The target is an Arc-like DNA binding domain-containing protein from Pseudomonas, and the sequence used may be just one domain of it.

Target sequence: MTTTLDTFVLRLPEDLHLKLKRAAQLNRRSLNSEIVARMARALTEMSTDKLDDGSKLALIRKVIVLENTIAQIKMSAGAD

The site is mostly helical and rich in nonpolar side chains, including the target's Leu31, Ile35, Met39, Leu59, Leu66 and Ile70, with a loop running from Met46 to Leu51. The binder is a 69-residue minibinder that meets it mainly through helices 1 and 3.

Starting binder: SDDDDDVKFFKLLSKIIDAATEAAKNGAFTEEFLDKLEKQADKVKNPKQRATAKTIVAALYLLLIAIND

Computed backbone of the complex, before any changes:
């Protein structure tokens, strides 16, 4: 890969964060939900011959459990 | 081409997501934890599967940023 990968990676997360905030505003949902929706899309679009749609859905359900877990922790901590 | 690659990949993704959930519950959802997951994703030999795993880990980094925001 390119020799500038470390610098690219550092800038890419910040640029992606801003784009996700803007997308969450347009979709009227939290930043966390926008990130989770993008994870679910990546799992849906992955190309495998041996994994059926049921397996992909099982992974997506785990992502939803993760989202709920993070939401519970933020509510319990009172940090928003 | 090994038919076990897809099963190993499913297990890896499942473990990454479950581990993130448990880390969040235990207060261990940290940059150090995510660095370990990224190293595991880098070990995936199939380039398309590796890219998917790295995308999932990158989203976990963004979730960490969002939690701390």
């Amino acid at each position: 890969m390119t020799t500038t990968l470390d610098t690219f990676v550092l800038r890419l997360p910040e640029d992606l964060h801003l784009k996700l905030k803007r997308a969450a505003q347009l979709n009227r949902r939290s930043l966390n939900s926008e990130i989770v929706a993008r994870m679910a899309r990546a799992l849906t679009e992955m190309s495998t011959d041996k994994l059926d749609d049921g397996s992909k859905l099982a992974l997506i359900r785990k992502v939803i459990v993760l989202e709920n877990t993070i939401a519970q922790i933020k509510m319990s901590a009172g940090a928003d | 081409s090994d038919d076990d690659d897809d099963v190993k990949f499913f297990k890896l993704l499942s473990k990454i997501i479950d581990a993130a959930t448990e880390a969040a519950k235990n207060g261990a959802f940290t940059e150090e934890f995510l660095d370990k997951l990224e190293k595991q994703a880098d070990k995936v030999k199939n380039p398309k599967q590796r890219a998917t795993a790295k995308t999932i880990v990158a989203a976990l980094y963004l979730l960490l940023i969002a939690i701390n925001d």

All structures and effects on binding described here are computed predictions, not laboratory measurements. Each candidate edits the incumbent, the best binder so far.

## Candidate 1

With A66V and D69N, predicted affinity stays close to that of the incumbent, the starting design, which remains in place. Valine on helix 3 rests against the target's Leu31 just as alanine does. In the binder's terminal loop, Asn69 gives up the salt bridge that Asp69 makes to the target's Lys21. That bridge may be dispensable, unless the valine offsets its loss.

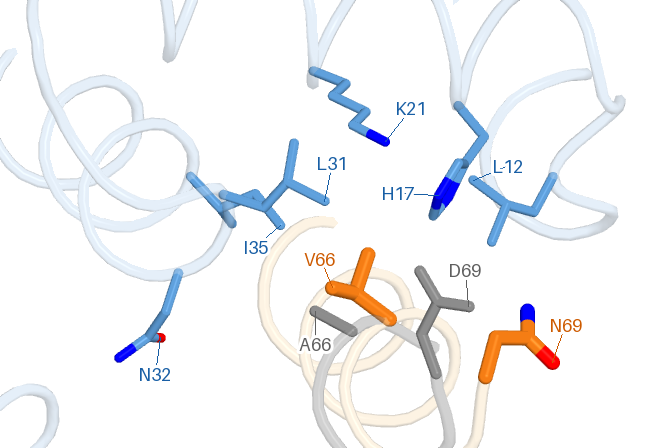
A66V and D69N near the target's Lys21 and Leu31, with old side chains gray, new ones orange and target residues blue. In every panel, a dashed line is a polar contact in that particular model; only those that persist from model to model count as bonds in the text.

## Candidate 2

Relative to the incumbent, D6I and I67V make a poorer predicted binder. Binder Asp6, on helix 1, lies against the target's Lys50 and hydrogen-bonds to its backbone, which an isoleucine side chain cannot do. Valine shortens binder residue 67, which touches the target's Ile70. The model cannot place this variant reliably, and either edit could be responsible.

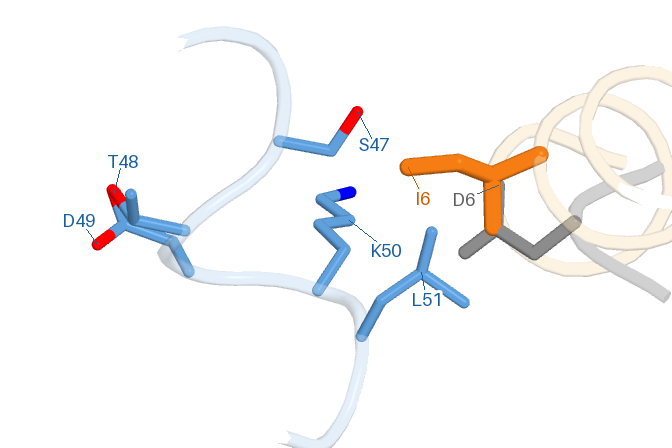
D6I beside the target's Ser47 to Leu51.

## Candidate 3

The thing to know about I17T and L62D is that they greatly weaken the predicted interaction. In the incumbent, Ile17 lies against the target's Lys62 and Val63, and Leu62 against its Leu16, Leu20 and Ile35. No dependable pose emerges for the variant. Both edits put polar groups at nonpolar contacts, and burying a charged aspartate is probably especially costly.

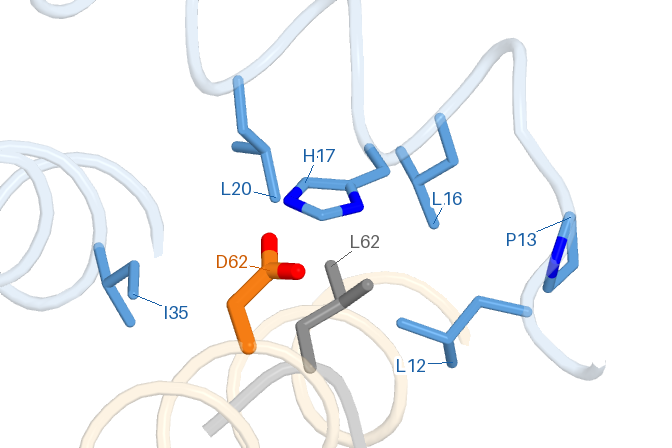
L62D with the target's Leu16, Leu20 and Ile35.

## Candidate 4

Note on D6M and D18Q: predicted binding drops sharply. Methionine cannot reproduce binder Asp6's hydrogen bond to the target loop, and glutamine lacks the charge for binder Asp18's salt bridge to the target's Lys62. Losing both polar anchors of helix 1 may explain the drop, though the variant's placement is uncertain.

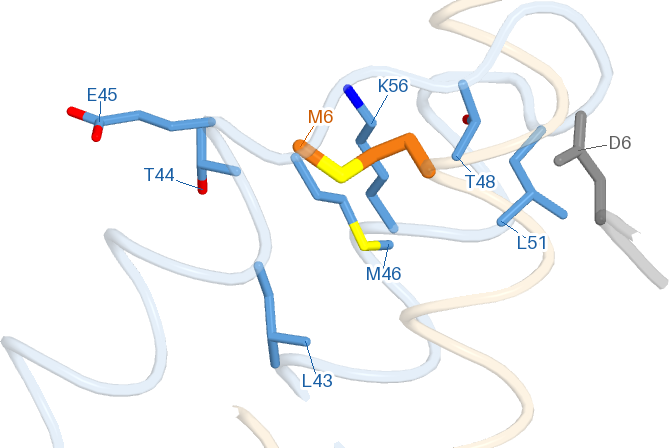
D6M near the target's Met46, Thr48 and Leu51, with the variant laid onto the earlier design's pose.

## Candidate 5

Here Y61R and A66S render the binder stickier toward the target in the prediction, and this becomes the incumbent. Binder residue 66 trades alanine's contact with the target's Leu31 for serine hydrogen bonds to its Asn32 and Lys74. A small hydroxyl seems to suit this polar spot beside the nonpolar surface. Neither tyrosine nor arginine at binder position 61 holds a steady target contact, but an indirect contribution cannot be excluded.

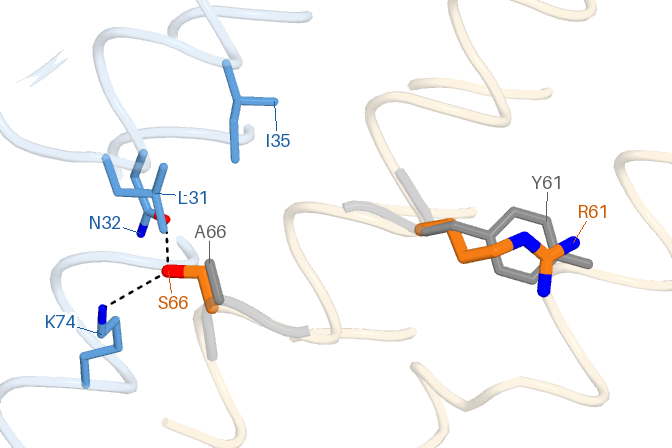
A66S and Y61R, shown with the target's Leu31, Asn32, Ile35 and Lys74.

## Candidate 6

Predicted affinity falls far below the incumbent's after F9M and Q49M. Binder Phe9 rests on the target's Met46, while binder Gln49 only grazes its Thr48. The edits remove an aromatic ring and a polar amide near the target loop, but with no trustworthy pose for the variant, these modest contacts do not explain so large a loss.

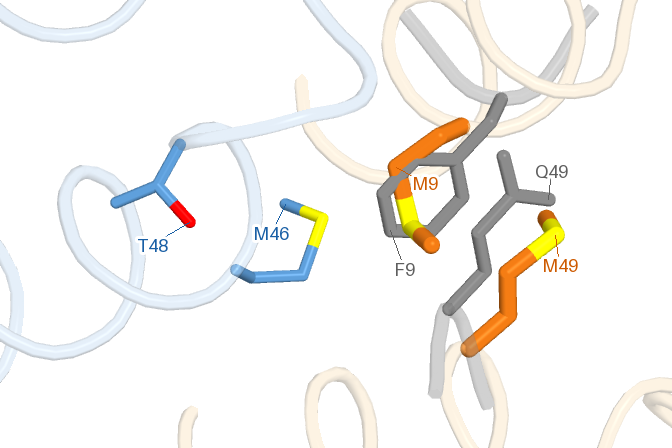
F9M and Q49M beside the target's Met46 and Thr48.

## Candidate 7

S66N and I67A make a much poorer predicted binder than the incumbent. Binder Asn66 keeps a hydrogen bond to the target's Asn32 and touches its Leu31, but loses serine's bond to Lys74. Binder Ala67 no longer reaches the target's Ile70 and only brushes its Lys74. The end of helix 3 thus loses both a polar link and nonpolar packing, and either may matter.

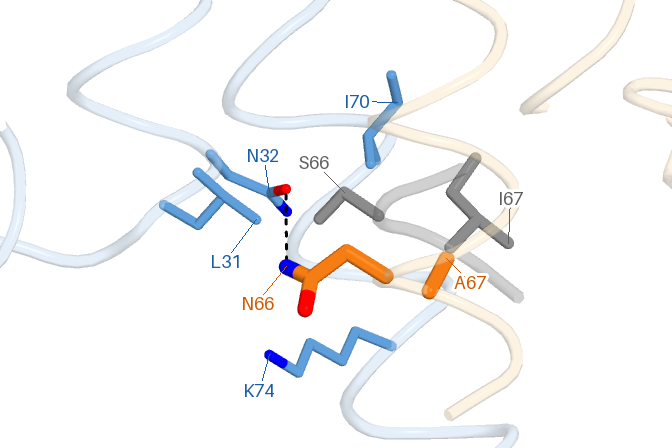
S66N and I67A with the target's Leu31, Asn32, Ile70 and Lys74.

## Candidate 8

D6P and S14E together weaken the predicted interaction. In this incumbent, Asp6 lies against the target's Thr48, Lys50 and Leu51, and proline keeps only the Thr48 and Lys50 contacts. Binder Glu14 adds the target's Leu59 to serine's contact with Lys62, but forms no salt bridge. A poorer fit to the loop is a plausible cause, as is a charge placed beside leucine.

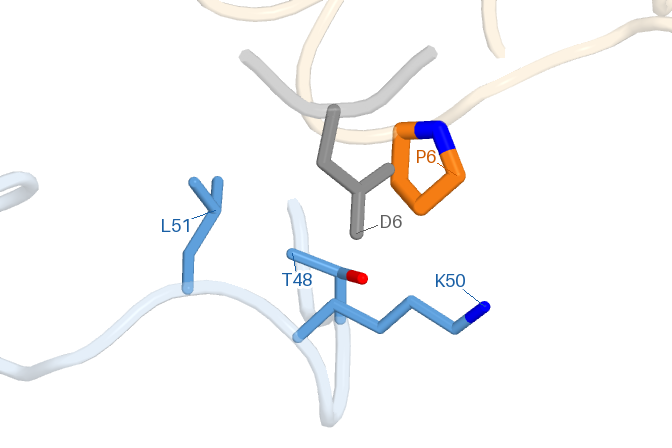
D6P against the target's Thr48, Lys50 and Leu51.

## Candidate 9

Note on L62F and I67L: predicted binding stays about level, and the incumbent is kept. Binder Phe62 retains leucine's contacts with the target's Leu16, Leu20 and Ile35 and extends to Pro13 and His17. Binder Leu67 shifts from the target's Ile70 to Ile73 and Lys74. Both positions appear to accept another large nonpolar side chain, though the wider contact brings no net gain.

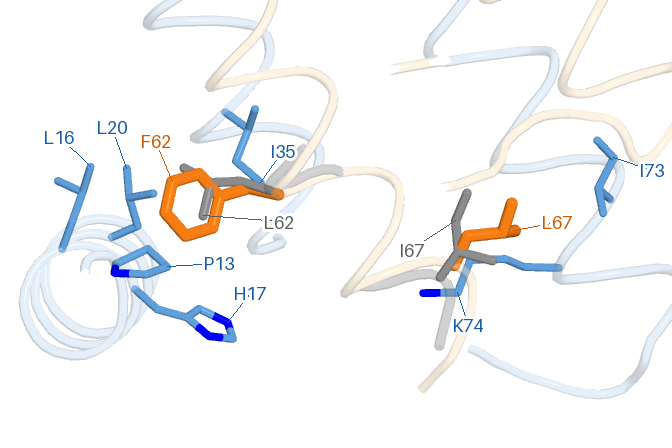
L62F and I67L among the target's Leu16, Leu20, Ile35, Ile73 and Lys74.

## Candidate 10

In the model, D18W and T52H leave the binder far less sticky toward the target. Tryptophan removes binder Asp18's salt bridge to the target's Lys62. Histidine puts a larger, polar ring where binder Thr52 sits against the target's Met46. Lost charge pairing and crowding are both possible causes, but the pose is too uncertain to tell.

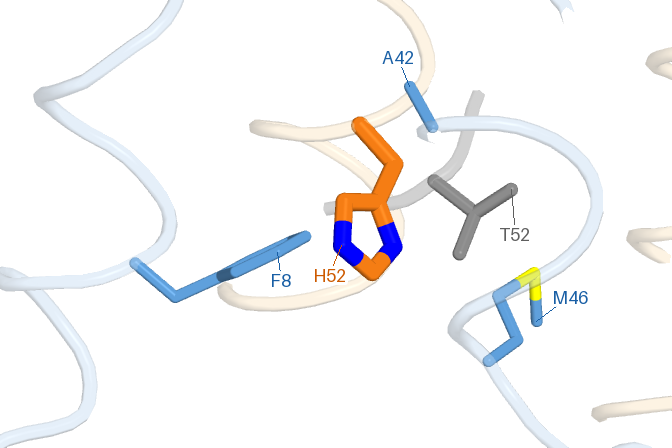
T52H near the target's Phe8, Ala42 and Met46.

## Candidate 11

Following K48T and I56N, predicted affinity decreases steeply. Binder Lys48 only skims the target's Ser47, whereas binder Ile56 sits against its Met39 and Leu43. The variant has no reliable placement. I56N is the likelier cause, since an amide would give up water without finding hydrogen-bond partners on that greasy surface.

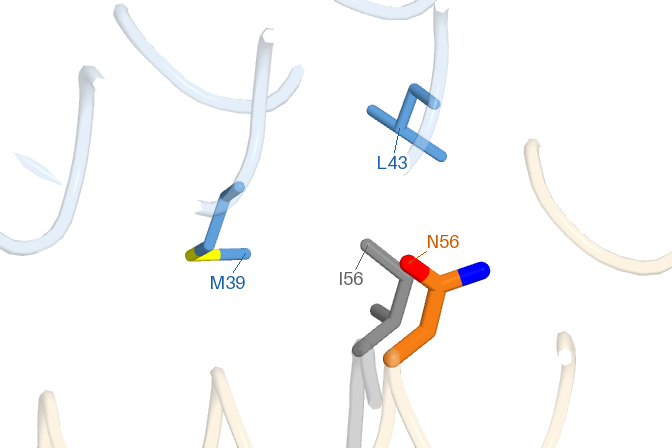
I56N with the target's Met39 and Leu43.

## Candidate 12

Against the incumbent, D18Q and K48I give a poorer predicted binder. Binder Gln18 hardly reaches the target's Lys62, where aspartate both packs and forms a salt bridge. Binder Ile48 loses lysine's faint contact with the target's Ser47. Every candidate that replaces Asp18 fares worse, which suggests that its charge matters, although a second edit is always present.

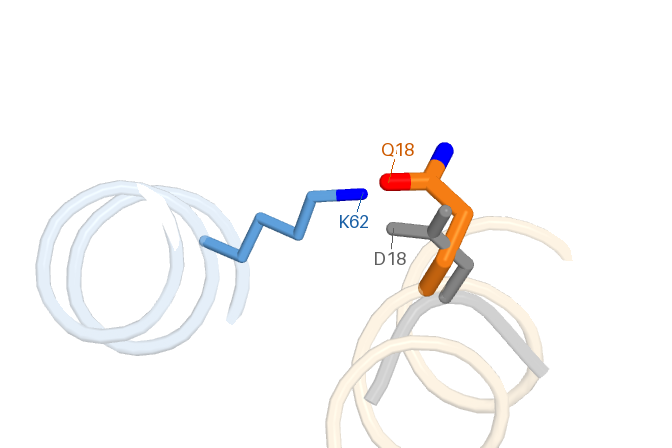
D18Q beside the target's Lys62.

## Candidate 13

The thing to know about F10R and A24K is that the predicted interaction becomes much weaker. Binder Phe10 covers the target's Leu51, Ser55 and Leu59, and binder Ala24 sits just within reach of its Thr69, Ile70 and Ile73. Long, positively charged side chains probably suit neither of these largely nonpolar patches, though the model gives no firm pose to check.

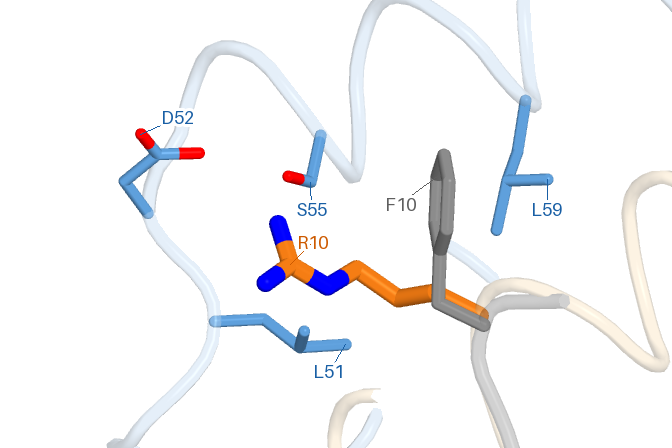
F10R near the target's Leu51, Asp52, Ser55 and Leu59, with the variant laid onto the earlier design's pose.

## Candidate 14

Note on F9L and A24I: predicted binding goes up, and this candidate takes over as incumbent. Where alanine makes only glancing contact, binder Ile24 settles against the target's Leu66, Thr69 and Ile70, apparently filling spare room. Binder Leu9 only brushes the target's Met46 and Thr48, a lighter contact than phenylalanine's. This points toward A24I, although neither edit is tested alone.

Elsewhere, binder Lys48 now rests on the target's Ser47, and binder Gln49 hydrogen-bonds to that residue's backbone. Binder Ala20 loses the target's Leu66, and binder Ser66 loses its bond to the target's Lys74, so that bond seems not to be essential.

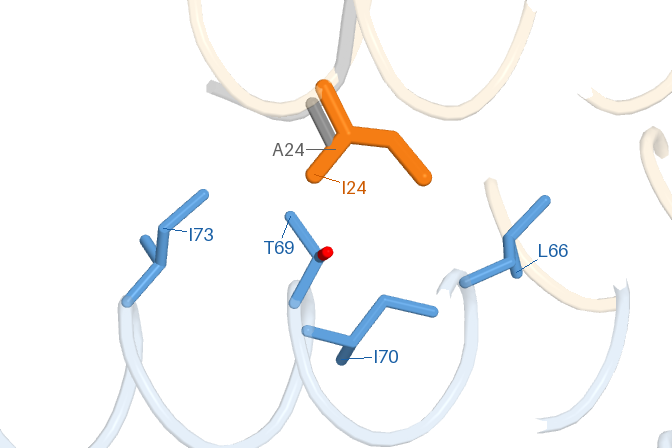
A24I with the target's Leu66, Thr69, Ile70 and Ile73.

## Candidate 15

S14N and I17E render the binder much less sticky in the prediction. In the incumbent, Ser14 and Ile17 both lie against the target's Lys62, and Ile17 also meets its Val63. The variant's pose is unresolved. Glutamate might seem a good partner for lysine, but this result and the earlier one with threonine suggest that binder position 17 needs nonpolar packing.

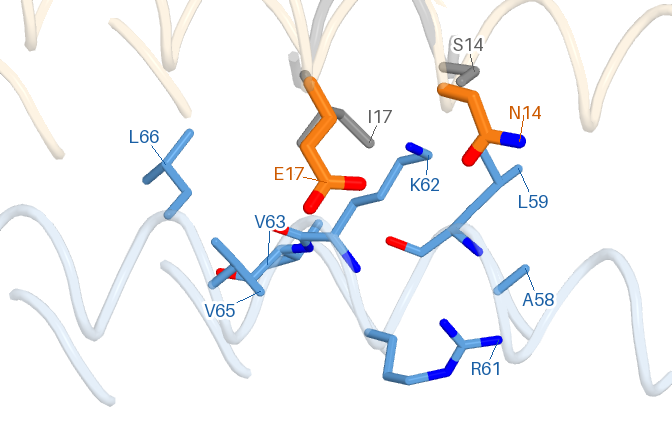
I17E and S14N near the target's Leu59, Lys62 and Val63, with the variant laid onto the earlier design's pose.

## Candidate 16

With D6A and T55E, predicted affinity decreases from the incumbent's. Binder Asp6 now hydrogen-bonds to the backbone of the target's Asp49 and Lys50. Alanine loses these bonds and the contact with Thr48, keeping only its packing against Lys50 and Leu51. Binder Gln49's bond to the target's Ser47 also goes, so the hold on the loop appears to loosen. Meanwhile, binder Glu55 meets the target's Ala42 more fully than threonine does, and binder Phe10 gains the target's Ala58.

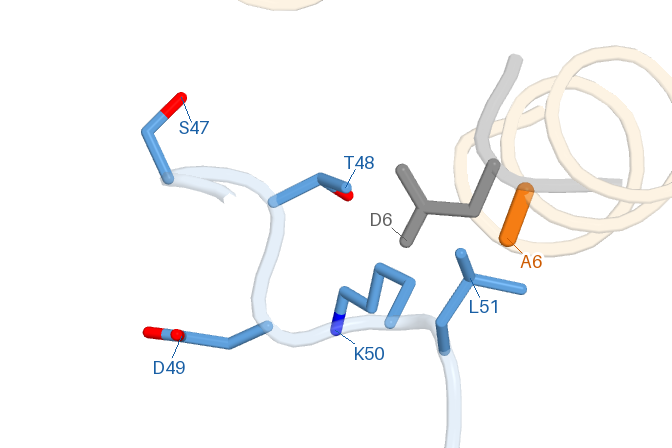
D6A beside the target's Ser47 to Leu51.

## Candidate 17

D2S and T55E yield a binder predicted to be roughly equivalent to the incumbent, which stays. Binder position 2, in the leading loop, makes no lasting target contact as either residue. Binder Glu55 lies against the target's Ala42 and forms a salt bridge to its Arg38, without evident benefit. Because T55E is tolerated here, D6A is the likely cause of the previous candidate's loss.

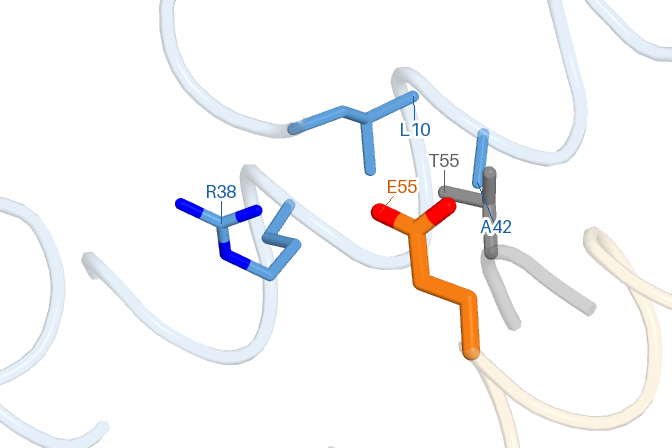
T55E with the target's Leu10, Arg38 and Ala42.

## Candidate 18

D2S and A58E leave the predicted interaction essentially alone, and the incumbent is retained. Neither binder position holds a steady target contact before or after the edits. Position 58 is on helix 3, but its side chain presumably stays clear of the interface, where a new charge would matter little.

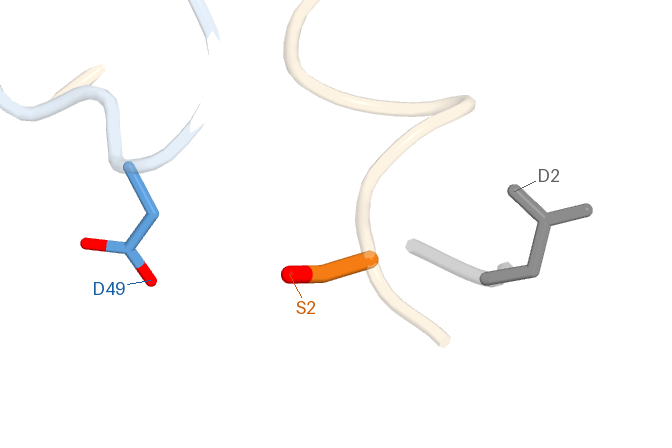
D2S near the target's Asp49, with the old binder laid onto the new pose.

## The resulting design

The overall best is candidate 14, which carries F9L, A24I, Y61R and A66S. It is predicted to bind far better than the starting design, and its interface is modelled with confidence.

Final binder: SDDDDDVKLFKLLSKIIDAATEAIKNGAFTEEFLDKLEKQADKVKNPKQRATAKTIVAALRLLLISIND

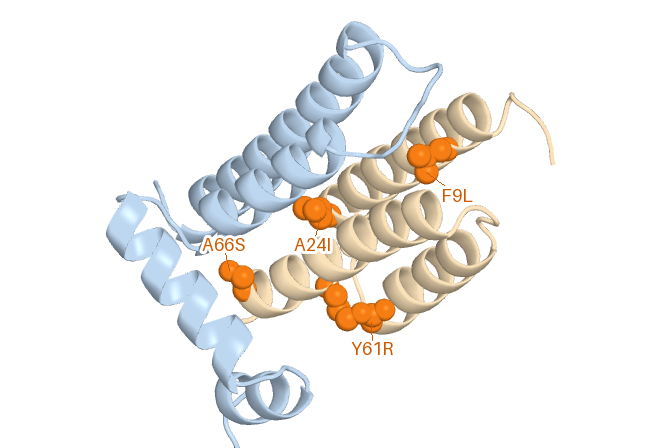
The whole final complex, with the target pale blue, the binder pale orange and side chains that differ from the start as orange spheres.

## What the target wants

The predictions favor nonpolar side chains along both contacting helices, though the paired edits make most single-position conclusions inferences. On helix 1, binder Phe10 covers the target's Leu51 and Leu59, Ile17 meets its Lys62 and Val63, and Ile24 fills the space by its Leu66 and Ile70. On helix 3, binder Ile56 covers the target's Met39 and Leu43, and positions 62 and 67 suit large nonpolar residues facing its Ile35 and Ile70 regions. Binder Leu13, Leu60 and Leu63 also contribute packing but are never varied.

The favored polar residues have specific partners: binder Asp6 for the target's loop backbone, Asp18 for its Lys62, and a small Ser66 for its Asn32. Binder positions 2, 55, 58 and 69 look more permissive, and a salt bridge from 55 or 69 shows no clear benefit.

The predictions argue against replacing Asp6 or Asp18, shrinking residue 67, or putting polar or charged side chains at binder positions 10, 17, 24, 56 and 62.